Designing a nanobody against UPF0102 protein HCH_05895

The target was HCH_05895, a UPF0102 protein from Pseudomonadota. Its site combined a helix, neighbouring strands and several loops, including the C-terminal tail. The binder was a 114-residue nanobody. All structures and outcomes here were computed, with each design judged at its predicted interface; nothing was measured.

Target sequence: MPFKRLIKSIDIGRAAESQAEKFARAQGFTIVERNFRCKGGEIDLIARHGEHLVFIEVRHRSSDKFGSAAESITQKKQQRIILAANIYLQKKGLTNMPCRFDVIVGNLKSNTGFQWIPDAFSCW

Starting nanobody: QVQLVESGGGLVQAGGSLRLSCAASGSTISSYAVGWYRQAPGKQRELVAAITISGRTYYADSVKGRFTLSRDNAKNTVYLQMNSLKPEDTAVYYCNVGIFGSYWGQGTQVTVSS

Numbering is sequential along each chain, not by an antibody scheme. In the starting model, CDR1 lay against target E51, H52, N96 and P98, CDR2 reached the target's tail at D119 and W124, and CDR3 covered a largely hydrophobic patch around target L89 and F101. All mutations were in the nanobody, and each variant was built on and compared with the current lead, initially the starting design.

1. With Y32R, A50V and I99W, the complex was predicted to form less readily. In the lead, Y32 hydrogen-bonded to the target's N96 backbone, A50 touched target W124, and I99 nestled among target F55, L89, C99, F101 and C123. The variant could not be placed reliably. Tryptophan may have been too bulky for that patch, though either other mutation could have been responsible.

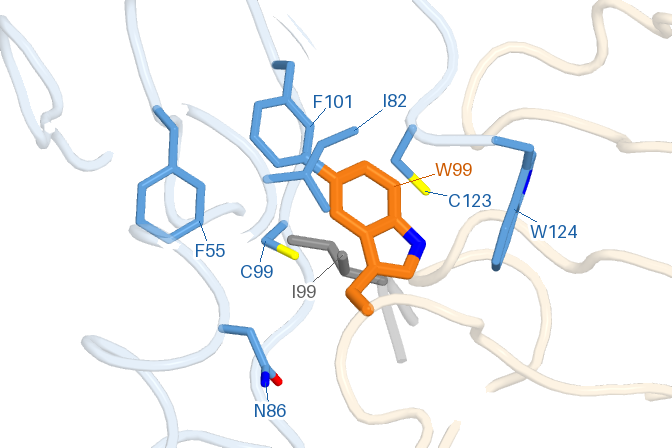
I99W near target F55, F101 and C123, with the old side chain in gray, the new one in orange and target residues in blue. Each close-up shows one of several predicted models, with close polar atoms joined by dashes; a bond that most other predictions lack is treated as absent in the text.

2. The predicted effect of Y32E and Y103A on affinity was detrimental. Binder Y103 had only grazed target N96, whereas Y32 also rested on target P98. No trustworthy pose emerged, but replacing a ring that suits proline with a carboxylate was a plausible cost.

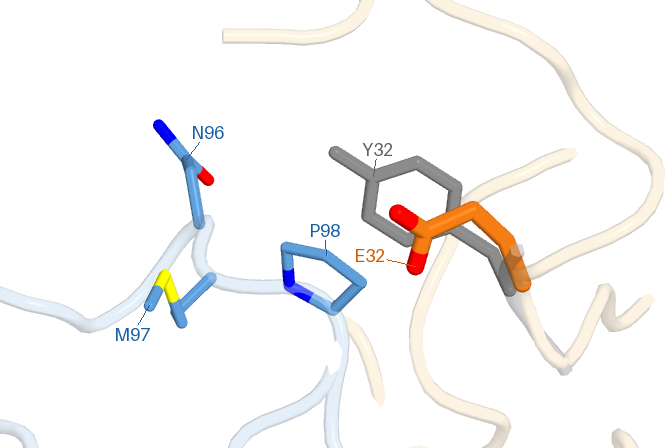
Y32E near target N96, M97 and P98, overlaid on the earlier design's pose.

3. Setting G35M and Y103W against the current lead, predicted binding favored the lead. Binder G35 and Y103 had sat at the fringes of target W124 and N96, respectively. Both grew, and the binding mode became uncertain. Such faint contacts explained little, although a long methionine may not have fitted where glycine was.

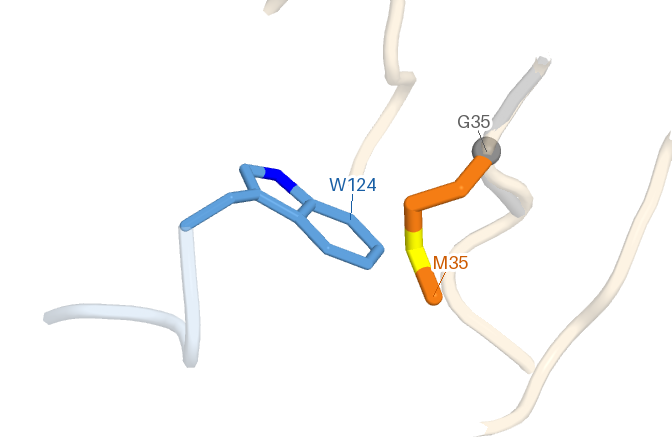
G35M beside target W124, overlaid on the earlier design's pose.

4. The S31H, A50L variant's predicted affinity decreased. Binder S31 had hydrogen-bonded to target E51 and, through its backbone, to target H52, while A50 lay against target W124. The model gave no dependable replacement contacts. As with valine earlier, leucine at 50 may have crowded the tryptophan.

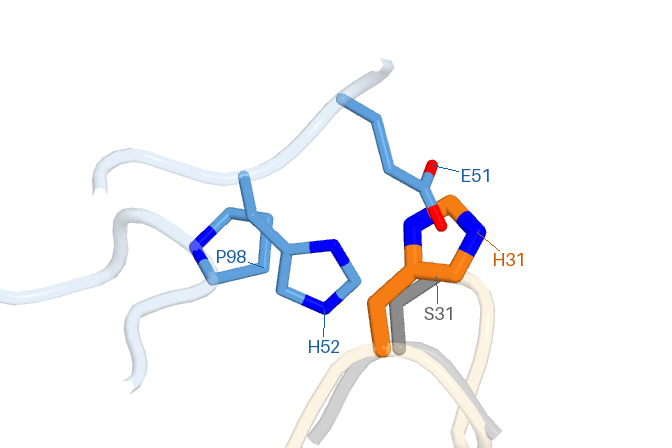
S31H near target E51, H52 and P98, overlaid on the earlier design's pose.

5. After I53S and I99R, the modelled complex formed less readily. Binder I53 had leaned on target H52 and R100, and I99 had filled the hydrophobic patch. The variant's position was unresolved. Serine offers less packing surface, and an arginine charge among nonpolar residues would likely be expensive.

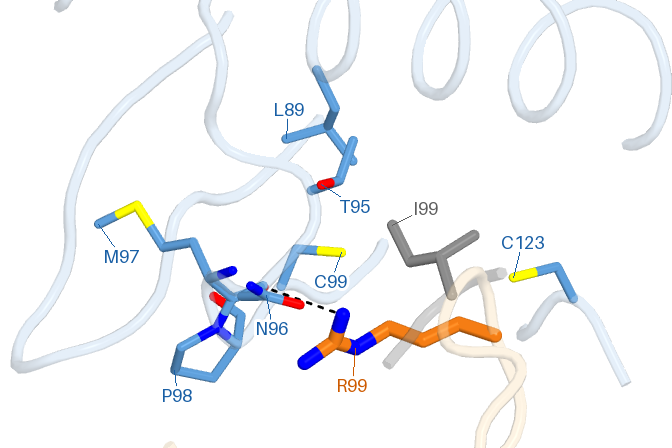
I99R near target L89, M97, C99 and C123.

6. Together, T52E, I99V and F100I were expected to harm affinity. Binder T52 had hydrogen-bonded to target D119, and F100 had covered N86 and L89 on the target's helix. With no convincing pose, the causes could only be inferred: glutamate would repel D119, and both CDR3 substitutions removed hydrophobic surface.

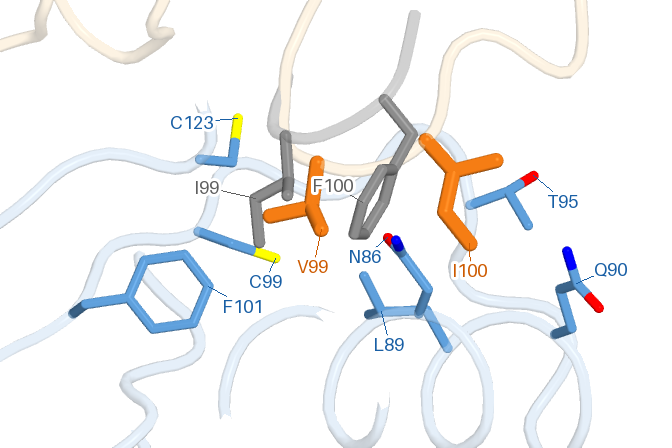
I99V and F100I near target N86, L89, F101 and C123.

7. Between the A50L, G98Y variant and the current lead, the lead had the advantage in predicted binding. Binder A50 had touched target W124, and G98 had just brushed target C123 and W124. The variant did not dock convincingly, perhaps because larger side chains left too little room for the target's tail.

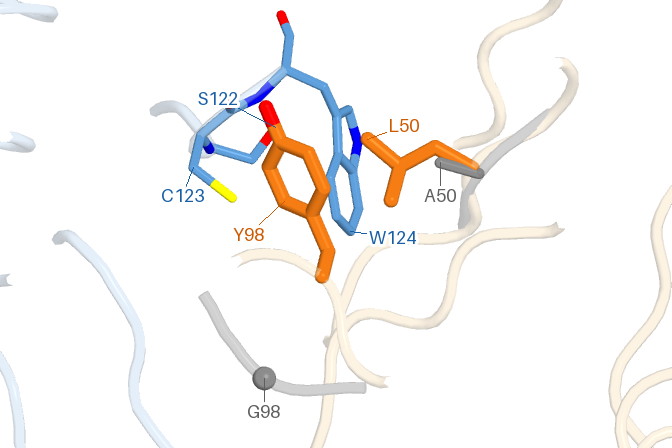
G98Y and A50L near target S122, C123 and W124, overlaid on the earlier design's pose.

8. With I53N and S54R, computed affinity fell. Binder S54 had held target D119 through both backbone and side-chain hydrogen bonds, next to I53's packing on target H52 and R100. No clear arrangement replaced these. Arginine complements aspartate in charge, but it may have been too long to substitute for serine's close grip.

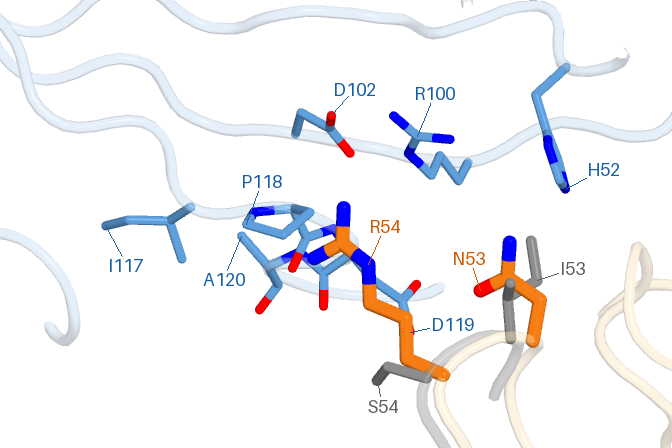
I53N and S54R near target H52, R100 and D119, overlaid on the earlier design's pose.

9. Upon mutation to Y32N, F100L and Y103H, the complex was predicted to assemble less readily. The variant lost the binder's tyrosine on target P98 and its phenylalanine on target N86 and L89, and its placement was doubtful. Those flat rings probably mattered more than Y103's glancing contact with target N96.

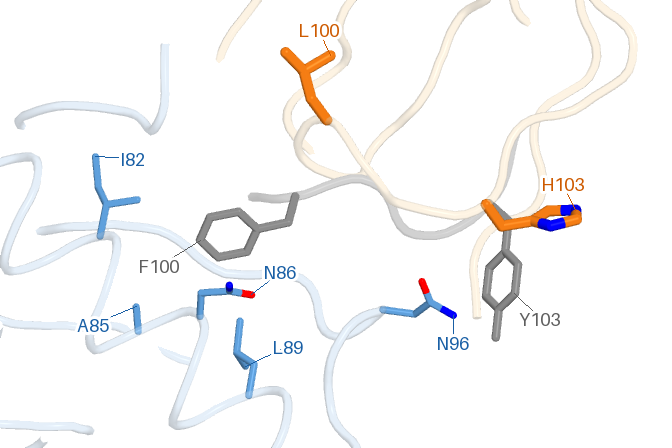
F100L and Y103H near target N86, L89 and N96, overlaid on the earlier design's pose.

10. The modelled effect of Y32L and G98Y on affinity was unfavorable, and the pose was unreliable. Leucine could not reproduce binder Y32's hydrogen bond to the target's N96 backbone. Tyrosine at 98 again added bulk near target C123 and W124, where glycine may also have helped CDR3 bend.

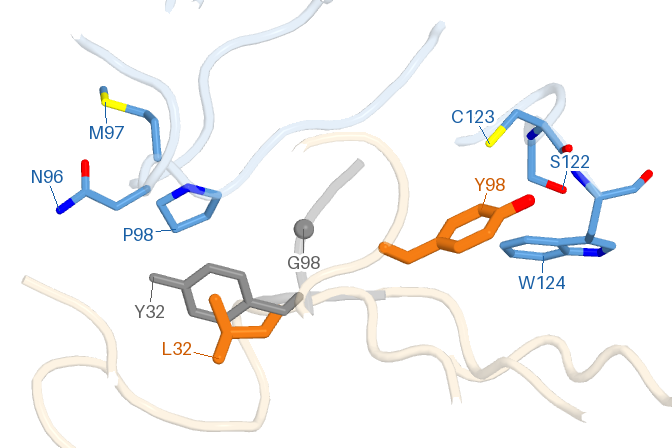
G98Y and Y32L near target N96, P98, C123 and W124.

11. Against the current lead, V34L, T52R and I99Y gave the variant the advantage in predicted binding. Binder R52 hydrogen-bonded to the backbone of target D119 and lay on target S122, bringing positive charge near the aspartate. Y99 gave up isoleucine's contacts with target F55, L89 and C99, kept F101 and C123, and reached S122 and W124. Binder F100 gained target A85 and F101, while L34, like valine, hardly met target W124. A better hold on the tail was a likely explanation, though no mutation was tested alone. All three were carried forward in the new lead.

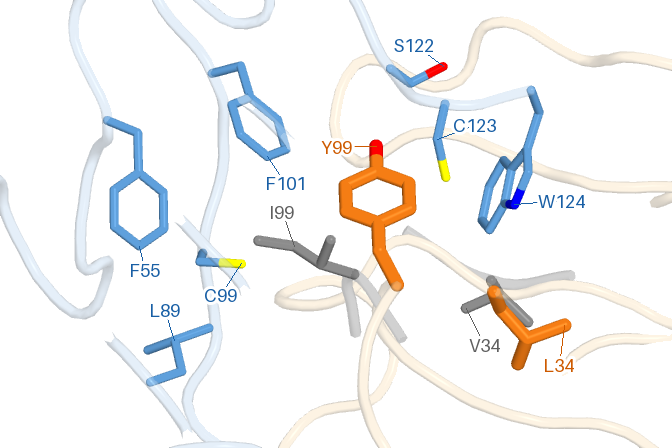
I99Y and V34L near target F101, S122, C123 and W124.

12. The R52I, S54K variant's predicted affinity dropped sharply. Binder R52 and S54 had both hydrogen-bonded to target D119, and no credible pose remained without them. Isoleucine's side chain cannot hydrogen-bond, and lysine at 54, like arginine before it, may have been too long.

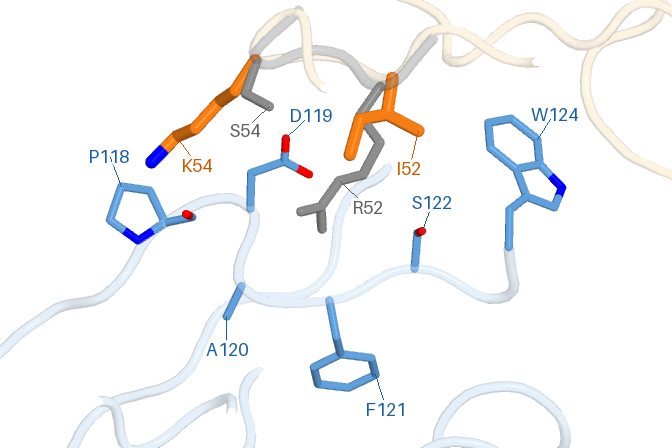
R52I and S54K near target D119, F121 and S122, overlaid on the earlier design's pose.

13. With Y32F and F100L, the modelled complex formed far less readily and had no well-defined geometry. Phenylalanine kept the ring at binder position 32 but lacked the hydroxyl for bonding to the target's N96 backbone. Leucine was probably too small to match F100, which by then spanned target I82, A85, N86, L89, C99 and F101.

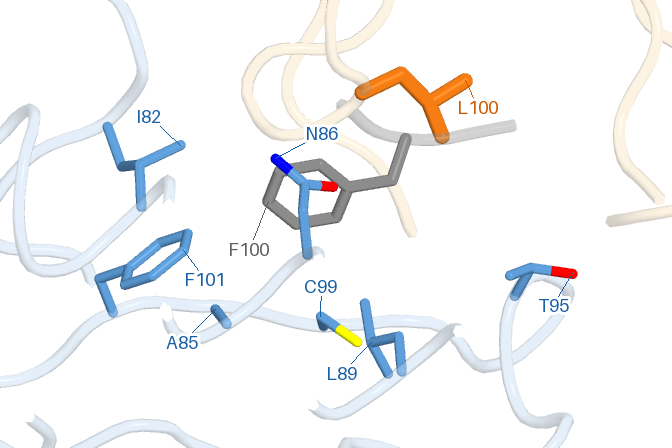
F100L near target I82, A85, N86, L89 and F101.

14. The expected effect of L34D, I53R and Y99N on affinity was strongly detrimental. Binder I53 had rested on target H52, and Y99 on target F101 and the tail. The variant's contacts could not be trusted. Asparagine offered much less surface than tyrosine, and since position 34 usually faces the nanobody's core, aspartate could also have disturbed the fold.

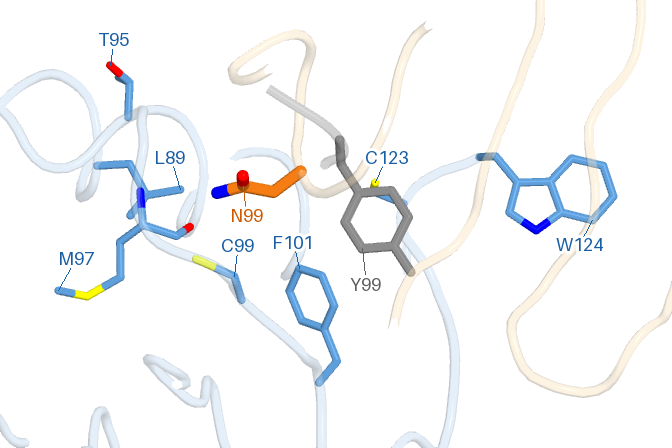
Y99N near target C99, F101, C123 and W124.

15. Comparing L34V and Y99R with the current lead, predicted binding heavily favored the lead. The binder found no secure placement. Valine merely restored the starting residue at a marginal contact with target W124, so the likelier cause was swapping Y99's ring for a charge beside target F101 and C123.

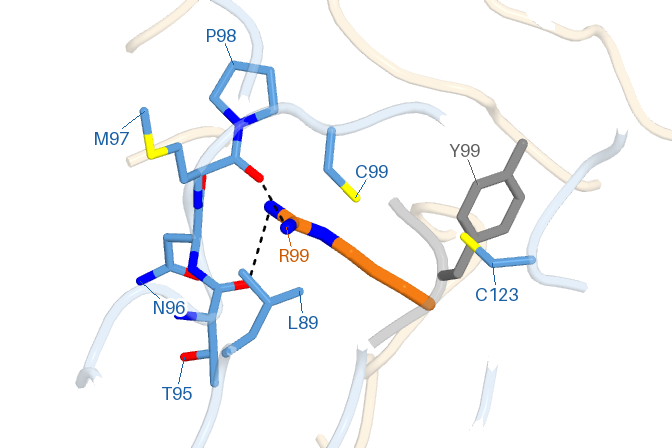
Y99R near target L89, M97, C99 and C123.

16. For S54R, Y99M and F100Y, computed affinity declined steeply, leaving the pose in doubt. The variant altered the binder's hydrogen bonding to target D119, its ring against the tail and its ring on the helix all at once. Methionine lacks a flat face, and a hydroxyl at 100 might have been buried without a partner.

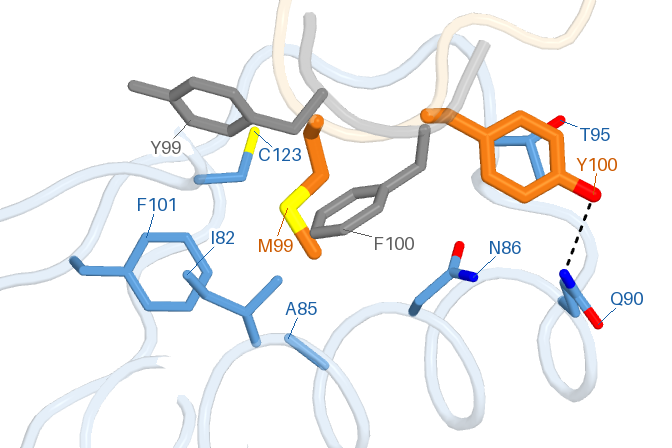
F100Y and Y99M near target I82, N86, F101 and C123.

17. Upon introducing S31D and Y32L, the complex was predicted to form much less readily. No reliable structure showed why. Aspartate would have put a negative charge where binder S31 bonded to target E51, and leucine again removed Y32's ring from target P98 and its hydroxyl from the N96 backbone.

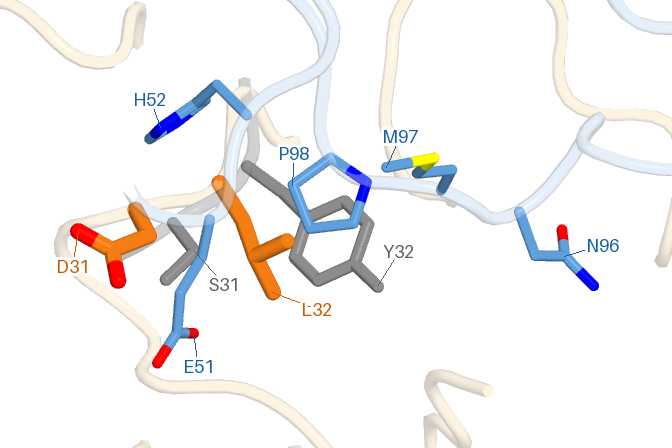
S31D and Y32L near target E51, H52, N96 and P98.

18. Essentially no effect on affinity was predicted for S31Q and G35A. Binder Q31 kept the backbone hydrogen bond to target H52, but only packed against target E51 and no longer touched P98. A35 made fuller contact with target W124 than glycine had. These changes may have offset each other, or both been minor. Neither mutation was kept.

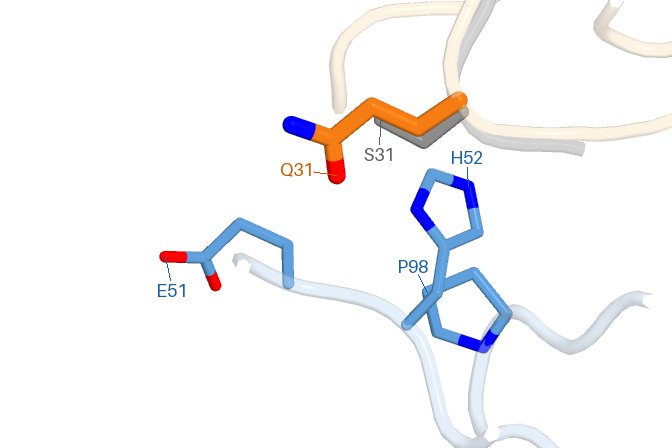
S31Q near target E51, H52 and P98.

19. A33S and G101M versus the current lead came out in the variant's favor for predicted binding. Binder G101 had scarcely reached target T95 and N96, whereas methionine lay along target N96, M97 and P98. S33 touched target W124 as alanine had. Elsewhere, binder R52 gained a salt bridge to target D119. Binder Y32 moved its hydrogen bond from target N96 to E51 and met H52, while S31 let go of E51 and P98. Methionine's flexible, nonpolar chain plausibly suited this loop, but its share could not be separated from that of S33. Both mutations were kept.

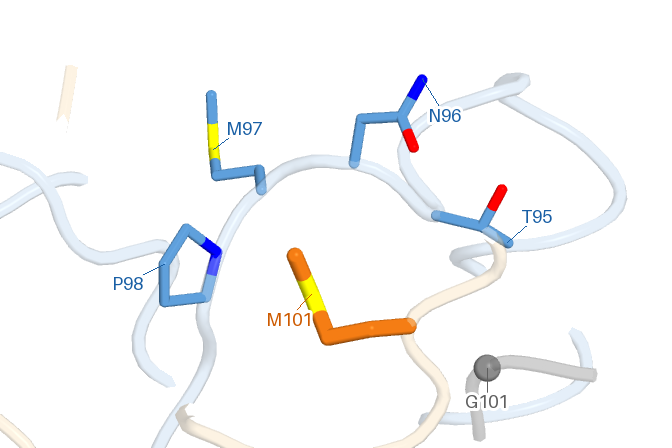
G101M near target T95, N96, M97 and P98.

That variant was the best overall, carrying A33S, V34L, T52R, I99Y and G101M. Its predicted binding was far better than that of the start, with moderate confidence in the modelled interface.

Final nanobody: QVQLVESGGGLVQAGGSLRLSCAASGSTISSYSLGWYRQAPGKQRELVAAIRISGRTYYADSVKGRFTLSRDNAKNTVYLQMNSLKPEDTAVYYCNVGYFMSYWGQGTQVTVSS

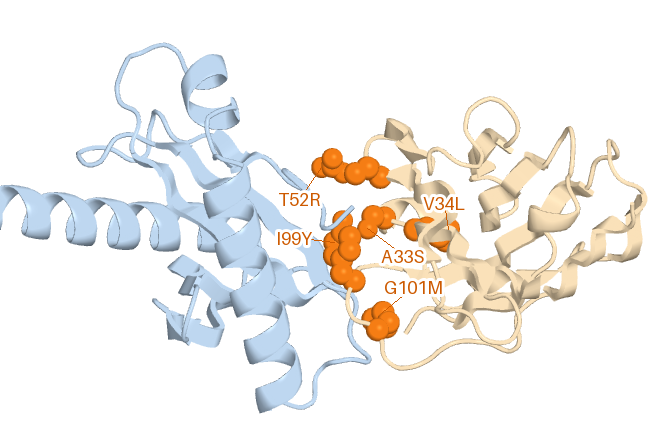
The whole final complex, with the target in pale blue, the binder in pale orange and side chains that differ from the start as orange spheres.

For this target, the predictions favored a CDR3 with tyrosine at 99 against target F101 and the tail, phenylalanine at 100 on the helix at N86 and L89, and methionine at 101 along N96 to P98. Beside these, binder S102 hydrogen-bonded to target T95 and N96. In CDR2, they favored arginine at 52 for target D119, with I53 and a small S54 retained. In CDR1, they favored Y32, whose ring lay on target P98 and whose hydroxyl found a polar partner. Binder A50 and position 33 stayed small against target W124, and glutamine at 31 with alanine at 35 was tolerated.

Since mutations always came in groups, the warnings are tentative. The predictions argued against acidic binder residues facing target E51 or D119, charge at binder positions 34 and 99, long basic side chains at 54, extra bulk at 50 or 98, and any of the tested replacements for Y32 or F100.